# Reading a nanobody interface against an MqsR family toxin

The target is a type II toxin-antitoxin system MqsR family toxin from Gemmatimonadota.

Target sequence: MGLRDVRVLLVDALESGRYQHQARQAQSEKNLLATEEISAAEVVALLHRCRGSEYSTSPLHFDPATTCHVFRPVQRGERWYIKAYFLSNDAVFISVHRAEH

Starting nanobody, numbered sequentially: EVQLVESGGGVVQPGGSLRLSCAASGFTHGFGPMYWYRQAAGIERELIASIFYLGTANYADSVKGRFTISRDNSENTMYLQMNSLRAEDTGLYYCVKRNAVGGVGGRREHIYHWGQGTLVTVSS

Co-folded model of the target and the binder:
Amino acid sequence: MGLRDVRVLLVDALESGRYQHQARQAQSEKNLLATEEISAAEVVALLHRCRGSEYSTSPLHFDPATTCHVFRPVQRGERWYIKAYFLSNDAVFISVHRAEH
Amino acid sequence: EVQLVESGGGVVQPGGSLRLSCAASGFTHGFGPMYWYRQAAGIERELIASIFYLGTANYADSVKGRFTISRDNSENTMYLQMNSLRAEDTGLYYCVKRNAVGGVGGRREHIYHWGQGTLVTVSS
């Protein structure tokens, strides 16, 4: 699956409420969607700004057979970092925050 | 110390316009939603508009189409443009900002910070 297909699935998950957040991370991990500091609609907008060169994949640390999808879009001069994977029909968000570079 | 300071209230005739401002200071970061509430005499506070960090806005039906919320994250300032004002819009207008506390994935707690309010009076 490439960026276009993954974006469609994540956007659908966000718009239908079929998403959750990784609970096993340390408290220092930033997920502004989980804290409701930014909205699901705003994450959708960020995903639509993501260019192909700003998308990548990595294995999920505790289950390497699962693919994490990483998006680094820019909006209003700010770079964002969004990392998620799928569990059944739900999206699971690991990170949603401004990138430090 | 966190502070929210409203300004721009005043007396205006029906059909007129006002622009309210809310300056936020003392917060460690600018994330989090901001809100406008209003309270008329003898009535519970009413949420009239909300705005998230990236600009997604929501409005109460009573103000839709007449009021526009906006925010300038570089200035930590929120605005409410009020057009086509009516006598029923008279009240004390509060700026509100939510901070999230607690860990990711567990129970999350939100703390709401309130300004002192700015008075809007719409009368003939």

All structures and effects on binding here are computed rather than measured, so they may be mistaken.

## The aromatic side of CDR2

Problem: What happens when F52->S trades a ring in the binder's CDR2 for a small polar side chain?

Solution: The variant ranks far lower than the starting design. F52 rests against target I38, S39 and E42, whereas the serine version cannot be placed on the target with confidence. The broad nonpolar face of the ring probably helps seat the loop.

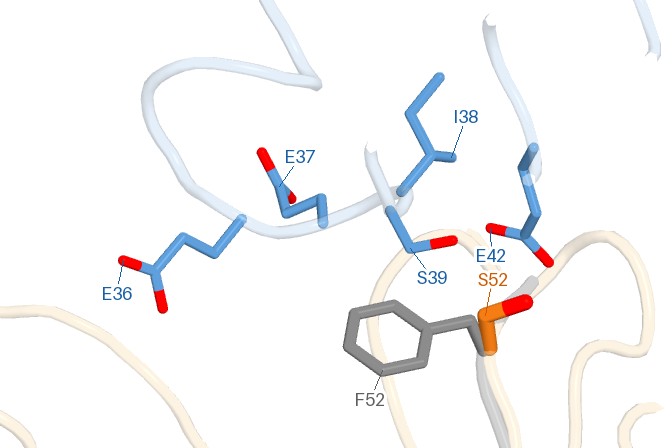
F52->S laid onto the earlier pose, with the old side chain gray, the new one orange, and target E36, E37, I38, S39 and E42 blue. Dashes in these pictures mark polar contacts in a single prediction; some don't hold up in repeat predictions, and the text doesn't count them.

## Along CDR3

Problem: Does G105->Q, which gives a CDR3 glycine a polar side chain, make a difference?

Solution: It scores about level with the start, which remains the running best. Neither residue keeps a steady contact with the target, so the new amide apparently finds no partner.

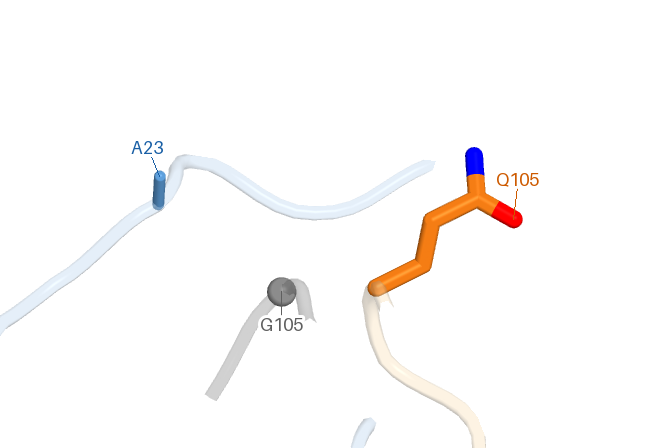
G105->Q, shown with target A23.

Problem: Next door, how does V104->S fare, with a hydroxyl in place of a branched hydrocarbon?

Solution: The ranking is essentially unchanged, and valine stays. Position 104 makes no lasting contact in either form, which may explain why its polarity matters so little.

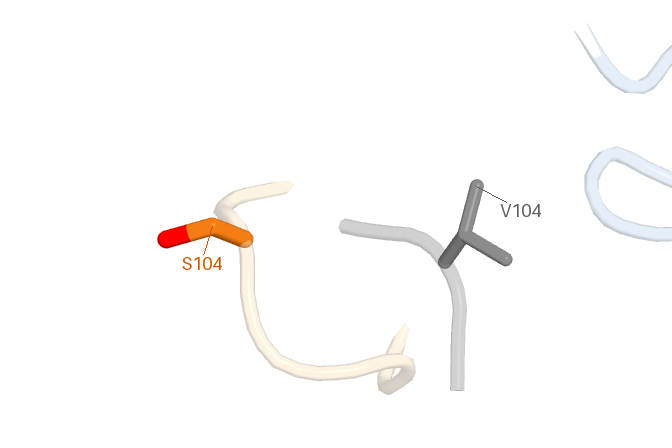
V104->S, with the old binder laid onto the new pose and no target residue near enough to draw.

Problem: Farther along CDR3, what does R108->P do?

Solution: This substitution is predicted to strengthen binding, and it enters the running best. Arginine lies against target A34 and T35 and hydrogen bonds to the A34 backbone. Proline keeps only the T35 contact, while binder Y53 gains packing against target E78. Proline restricts the backbone, so a better-organized loop may outweigh the lost hydrogen bond.

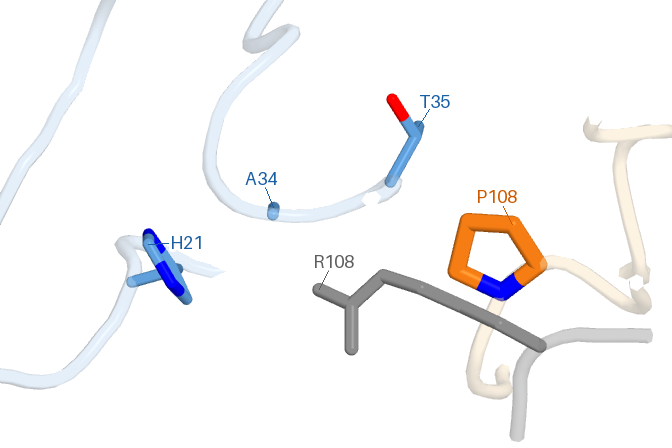
R108->P beside target H21, A34 and T35.

## Side chains in CDR2 and CDR1

Problem: In CDR2, how does L54->F, a larger hydrophobic residue, compare with the running best?

Solution: It scores below it. Leucine fits against target E42, L46 and W80, with a backbone hydrogen bond to E42. Phenylalanine retains all of this and also reaches target I38, Q75 and R76, so the contacts alone do not explain the drop. The flat ring may suit this surface less well than a branched chain.

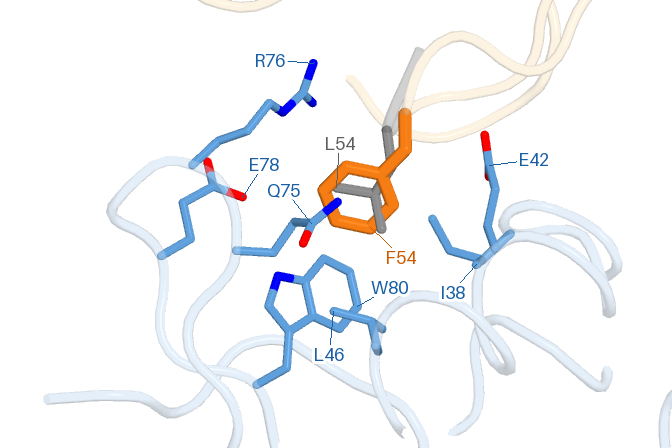
L54->F among target I38, E42, L46, Q75, R76, E78 and W80.

Problem: What follows when G32->E puts an acidic side chain into CDR1?

Solution: Predicted binding becomes much weaker. G32 only grazes target E37, and with glutamate there the complex has no reliable arrangement. Repulsion between the two acids is one possible cause and lack of room is another, but this step cannot separate them.

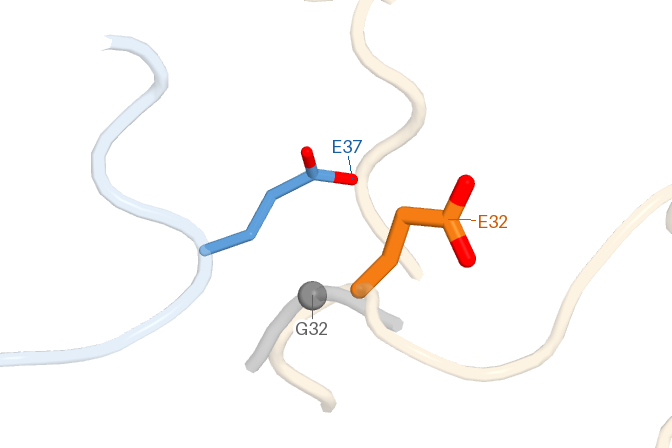
G32->E next to target E37.

Problem: Back in CDR2, how does L54->K, which introduces a positive charge, turn out?

Solution: The design ranks far lower. Leucine's packing against target E42, L46 and W80 gives way to an uncertain placement of the whole binder. Although E42 is acidic, L46 and W80 probably make a poor environment for a charge. Taken with phenylalanine, this suggests that both nonpolar character and shape matter here.

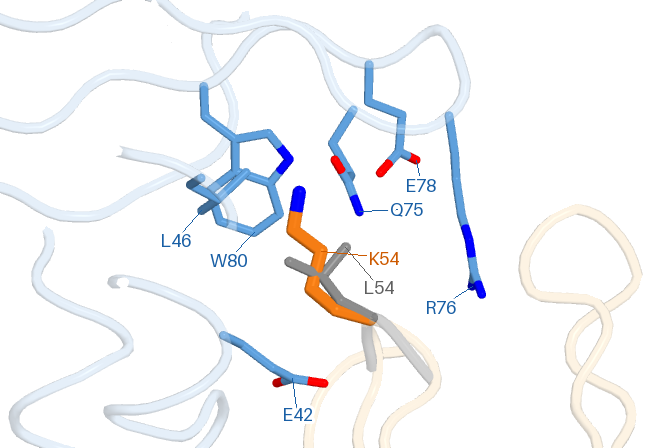
L54->K laid onto the earlier pose, with target E42, L46, Q75, R76, E78 and W80.

## The middle of CDR3

Problem: What comes of G103->F, which sets an aromatic ring into a glycine-rich stretch?

Solution: The variant is predicted to bind more tightly, and F103 joins P108 in the running best. Glycine has no stable contact, but phenylalanine lies against A34 and T35 in a target helix. Both offer methyl groups, and covering them with a ring plausibly supplies the gain.

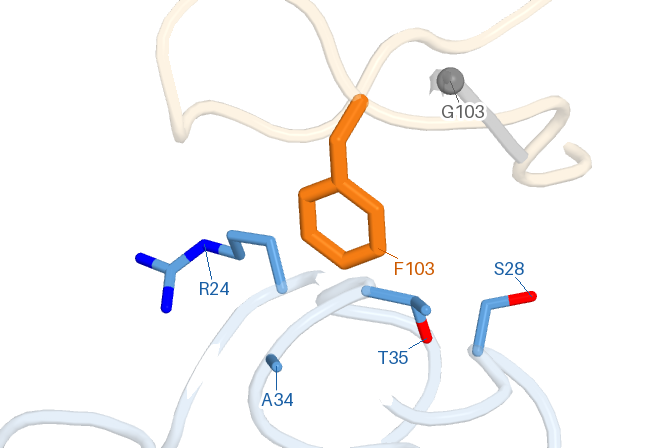
G103->F with target R24, S28, A34 and T35.

## The CDR1 backbone

Problem: How does CDR1 respond to G32->A, the addition of a methyl group?

Solution: It scores far below the running best. Glycine's light touch on target E37 is again replaced by a complex that cannot be modelled confidently. Alanine is neutral, so charge alone cannot explain both substitutions at this position. More likely the site lacks room for a side chain, or needs backbone angles that glycine adopts most easily.

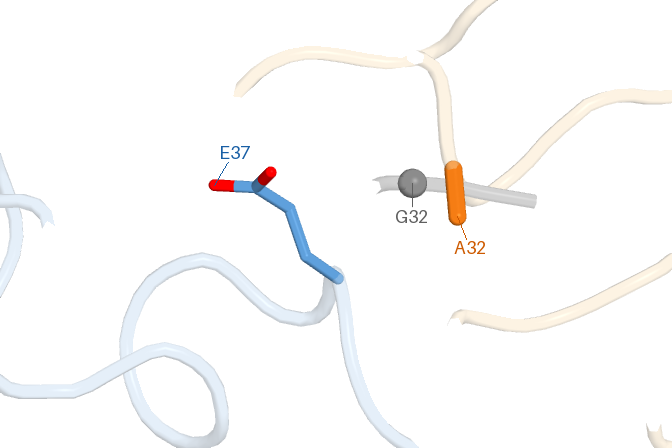
G32->A next to target E37.

Problem: One residue along, what is the effect of P33->Y?

Solution: It is predicted to weaken binding greatly. Tyrosine, like proline, only brushes target E36 and E37, but binder F31 loses its packing against target L32, E37 and R98. New contacts do not compensate: binder H29 meets target E29, binder L54 meets target I38, and the backbones of binder Y53 and target E37 form a hydrogen bond. Proline may serve mainly to position F31.

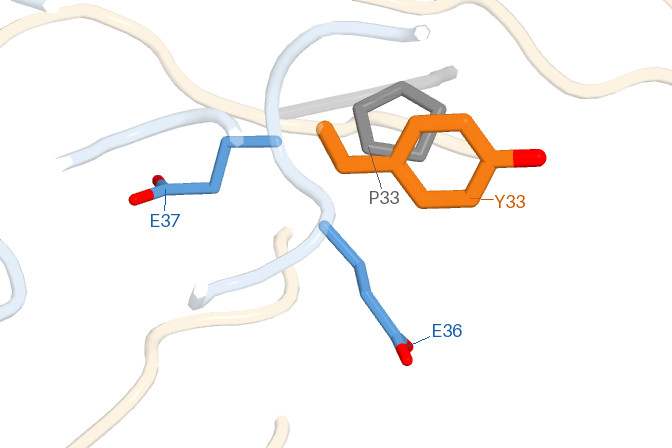
P33->Y near target E36 and E37.

Problem: And what of P33->H, a smaller, more polar ring than tyrosine?

Solution: This too ranks far lower than the running best. Where proline hardly touches, histidine hydrogen bonds to the target E36 backbone, packs against target E37 and bonds to it through its own backbone. Binder K97 gains a salt bridge to E37, and the new Y53 and L54 contacts of the previous step recur. Yet F31 loses the same packing, which supports the inference that its seat is worth more than these additions.

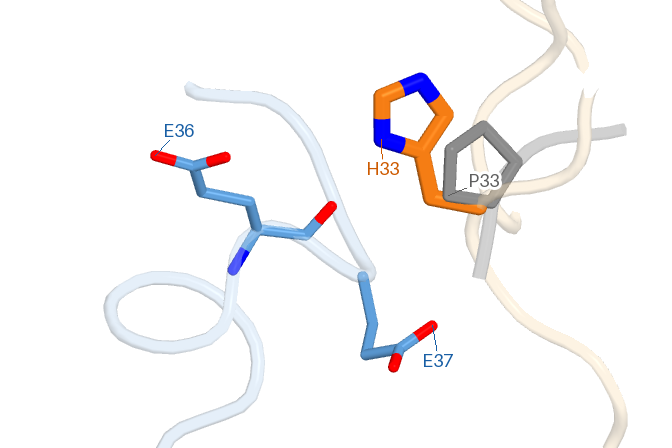
P33->H near target E36 and E37.

## Across CDR2 and CDR3

Problem: Where does Y53->L, an aromatic-to-aliphatic substitution in CDR2, rank?

Solution: It lands far below the running best. Tyrosine packs against target I38, E78 and W80 and hydrogen bonds to E78. Leucine holds only W80, and neighbouring binder F52 loses its contact with target E42. The site seems to favor the combined reach and polar tip of tyrosine.

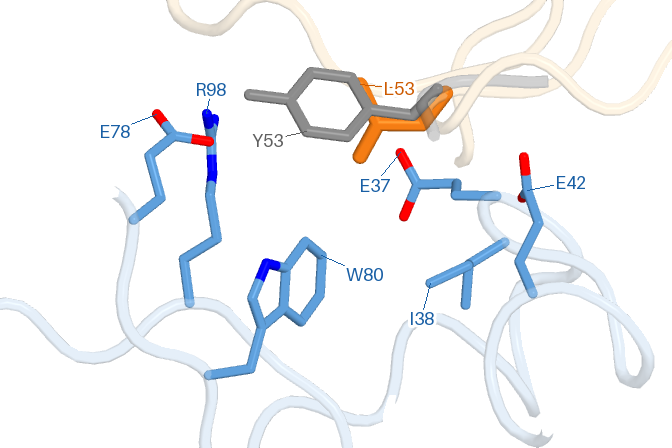
Y53->L among target E37, I38, E42, E78, W80 and R98.

Problem: In the binder's CDR3, what does R98->K do while keeping the positive charge?

Solution: The lysine variant is predicted to bind more weakly. In the running best, this arginine hydrogen bonds to the backbone of target E36, while lysine forms a salt bridge with that residue instead. The backbone bond may fix the loop more precisely than a pairing of two flexible side chains.

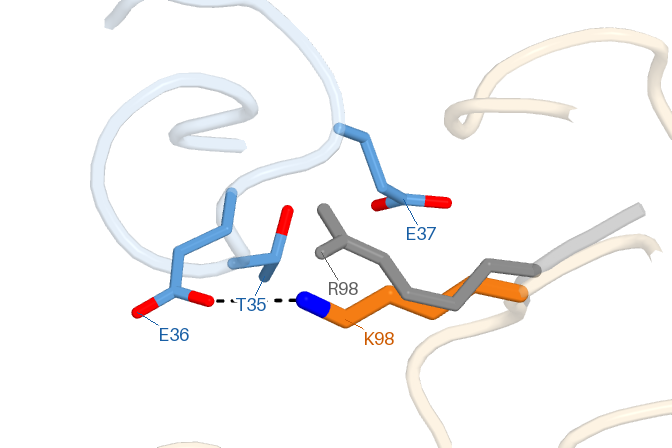
Binder R98->K beside target T35, E36 and E37.

Problem: How does the design take G106->W, another glycine-to-aromatic substitution in CDR3?

Solution: It ranks much lower. Glycine has no consistent contact, and tryptophan merely skims target Q20. Meanwhile the binder shifts on the target, and its Y53 stops packing against target E78. Unlike F103, this ring finds little to rest on, and its bulk or the loss of glycine's flexibility may disturb the fit.

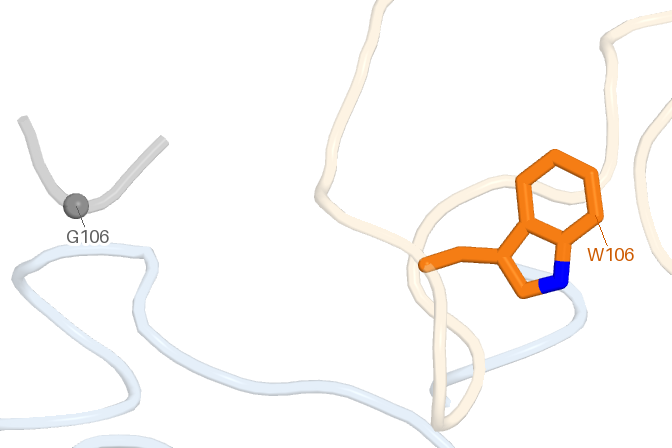
G106->W, with the old binder laid onto the new pose and no target residue near enough to draw.

Problem: What happens when T56->D adds a negative charge to CDR2?

Solution: The design scores above the running best, and D56 is carried forward. Threonine packs against target E42 and hydrogen bonds to it through both backbone and side chain. Aspartate keeps the packing and the backbone bond, but its side chain bonds to target S39 instead. A carboxylate is a good acceptor, and this pairing apparently outweighs any repulsion from E42.

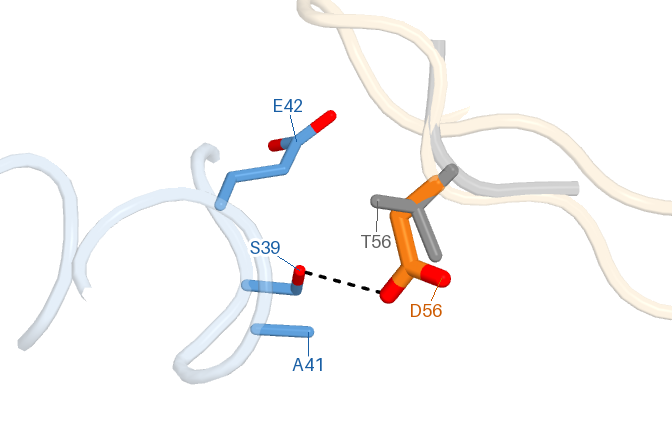
T56->D with target S39, A41 and E42.

Problem: In CDR3, how does F103->L compare with the aromatic version?

Solution: The two score about the same, so the running best keeps phenylalanine. The ring covers target A34 and T35, while leucine meets only T35. Hydrophobic contact with T35 may therefore supply most of the benefit.

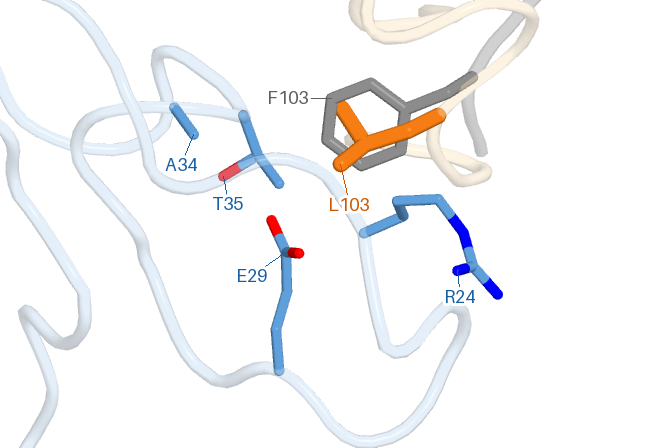
F103->L with target R24, E29, A34 and T35.

## The whole interface

The best design overall carries T56->D + G103->F + R108->P. It ranks far higher than the start, and its interface is predicted with confidence.

Final sequence: EVQLVESGGGVVQPGGSLRLSCAASGFTHGFGPMYWYRQAAGIERELIASIFYLGDANYADSVKGRFTISRDNSENTMYLQMNSLRAEDTGLYYCVKRNAVGFVGGRPEHIYHWGQGTLVTVSS

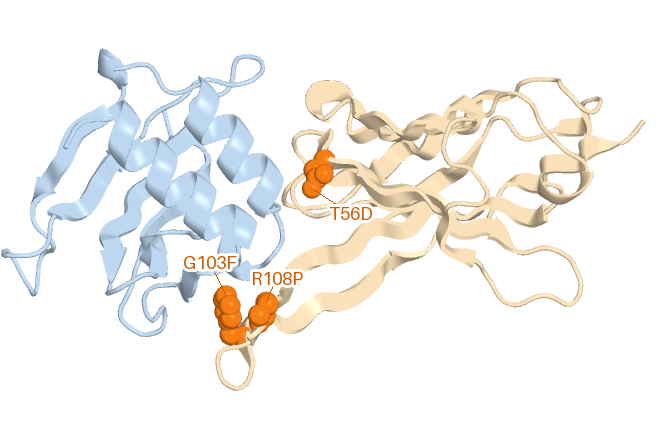
The final complex, with the target pale blue, the binder pale orange and the side chains that differ from the start as orange spheres.

The predictions favor a binder that surrounds the target loop from E36 to S39 and its flanking helices. In CDR2, that means an aromatic F52 over target I38 and S39, Y53 reaching target E78 and W80, and a branched, nonpolar L54 against target L46 and W80. The binder backbone from 54 to 56 hydrogen bonds to target E42, and an acceptor at 56 suits target S39.

In CDR1, the predictions favor keeping G32 and P33, probably to shape the loop so that F31 rests on target L32, E37 and R98. In CDR3, they favor arginine at 98 for the target E36 backbone, with phenylalanine or leucine at 103 and proline at 108 against target T35.

They argue against adding a side chain at binder position 32, putting aromatic rings at 33 or tryptophan at 106, removing the rings at 52 and 53, and placing lysine or phenylalanine at 54. Positions 104 and 105 appear indifferent to the polar residues tried. On this target, added contacts alone are a poor guide to predicted binding, especially when they come at the cost of the existing aromatic packing.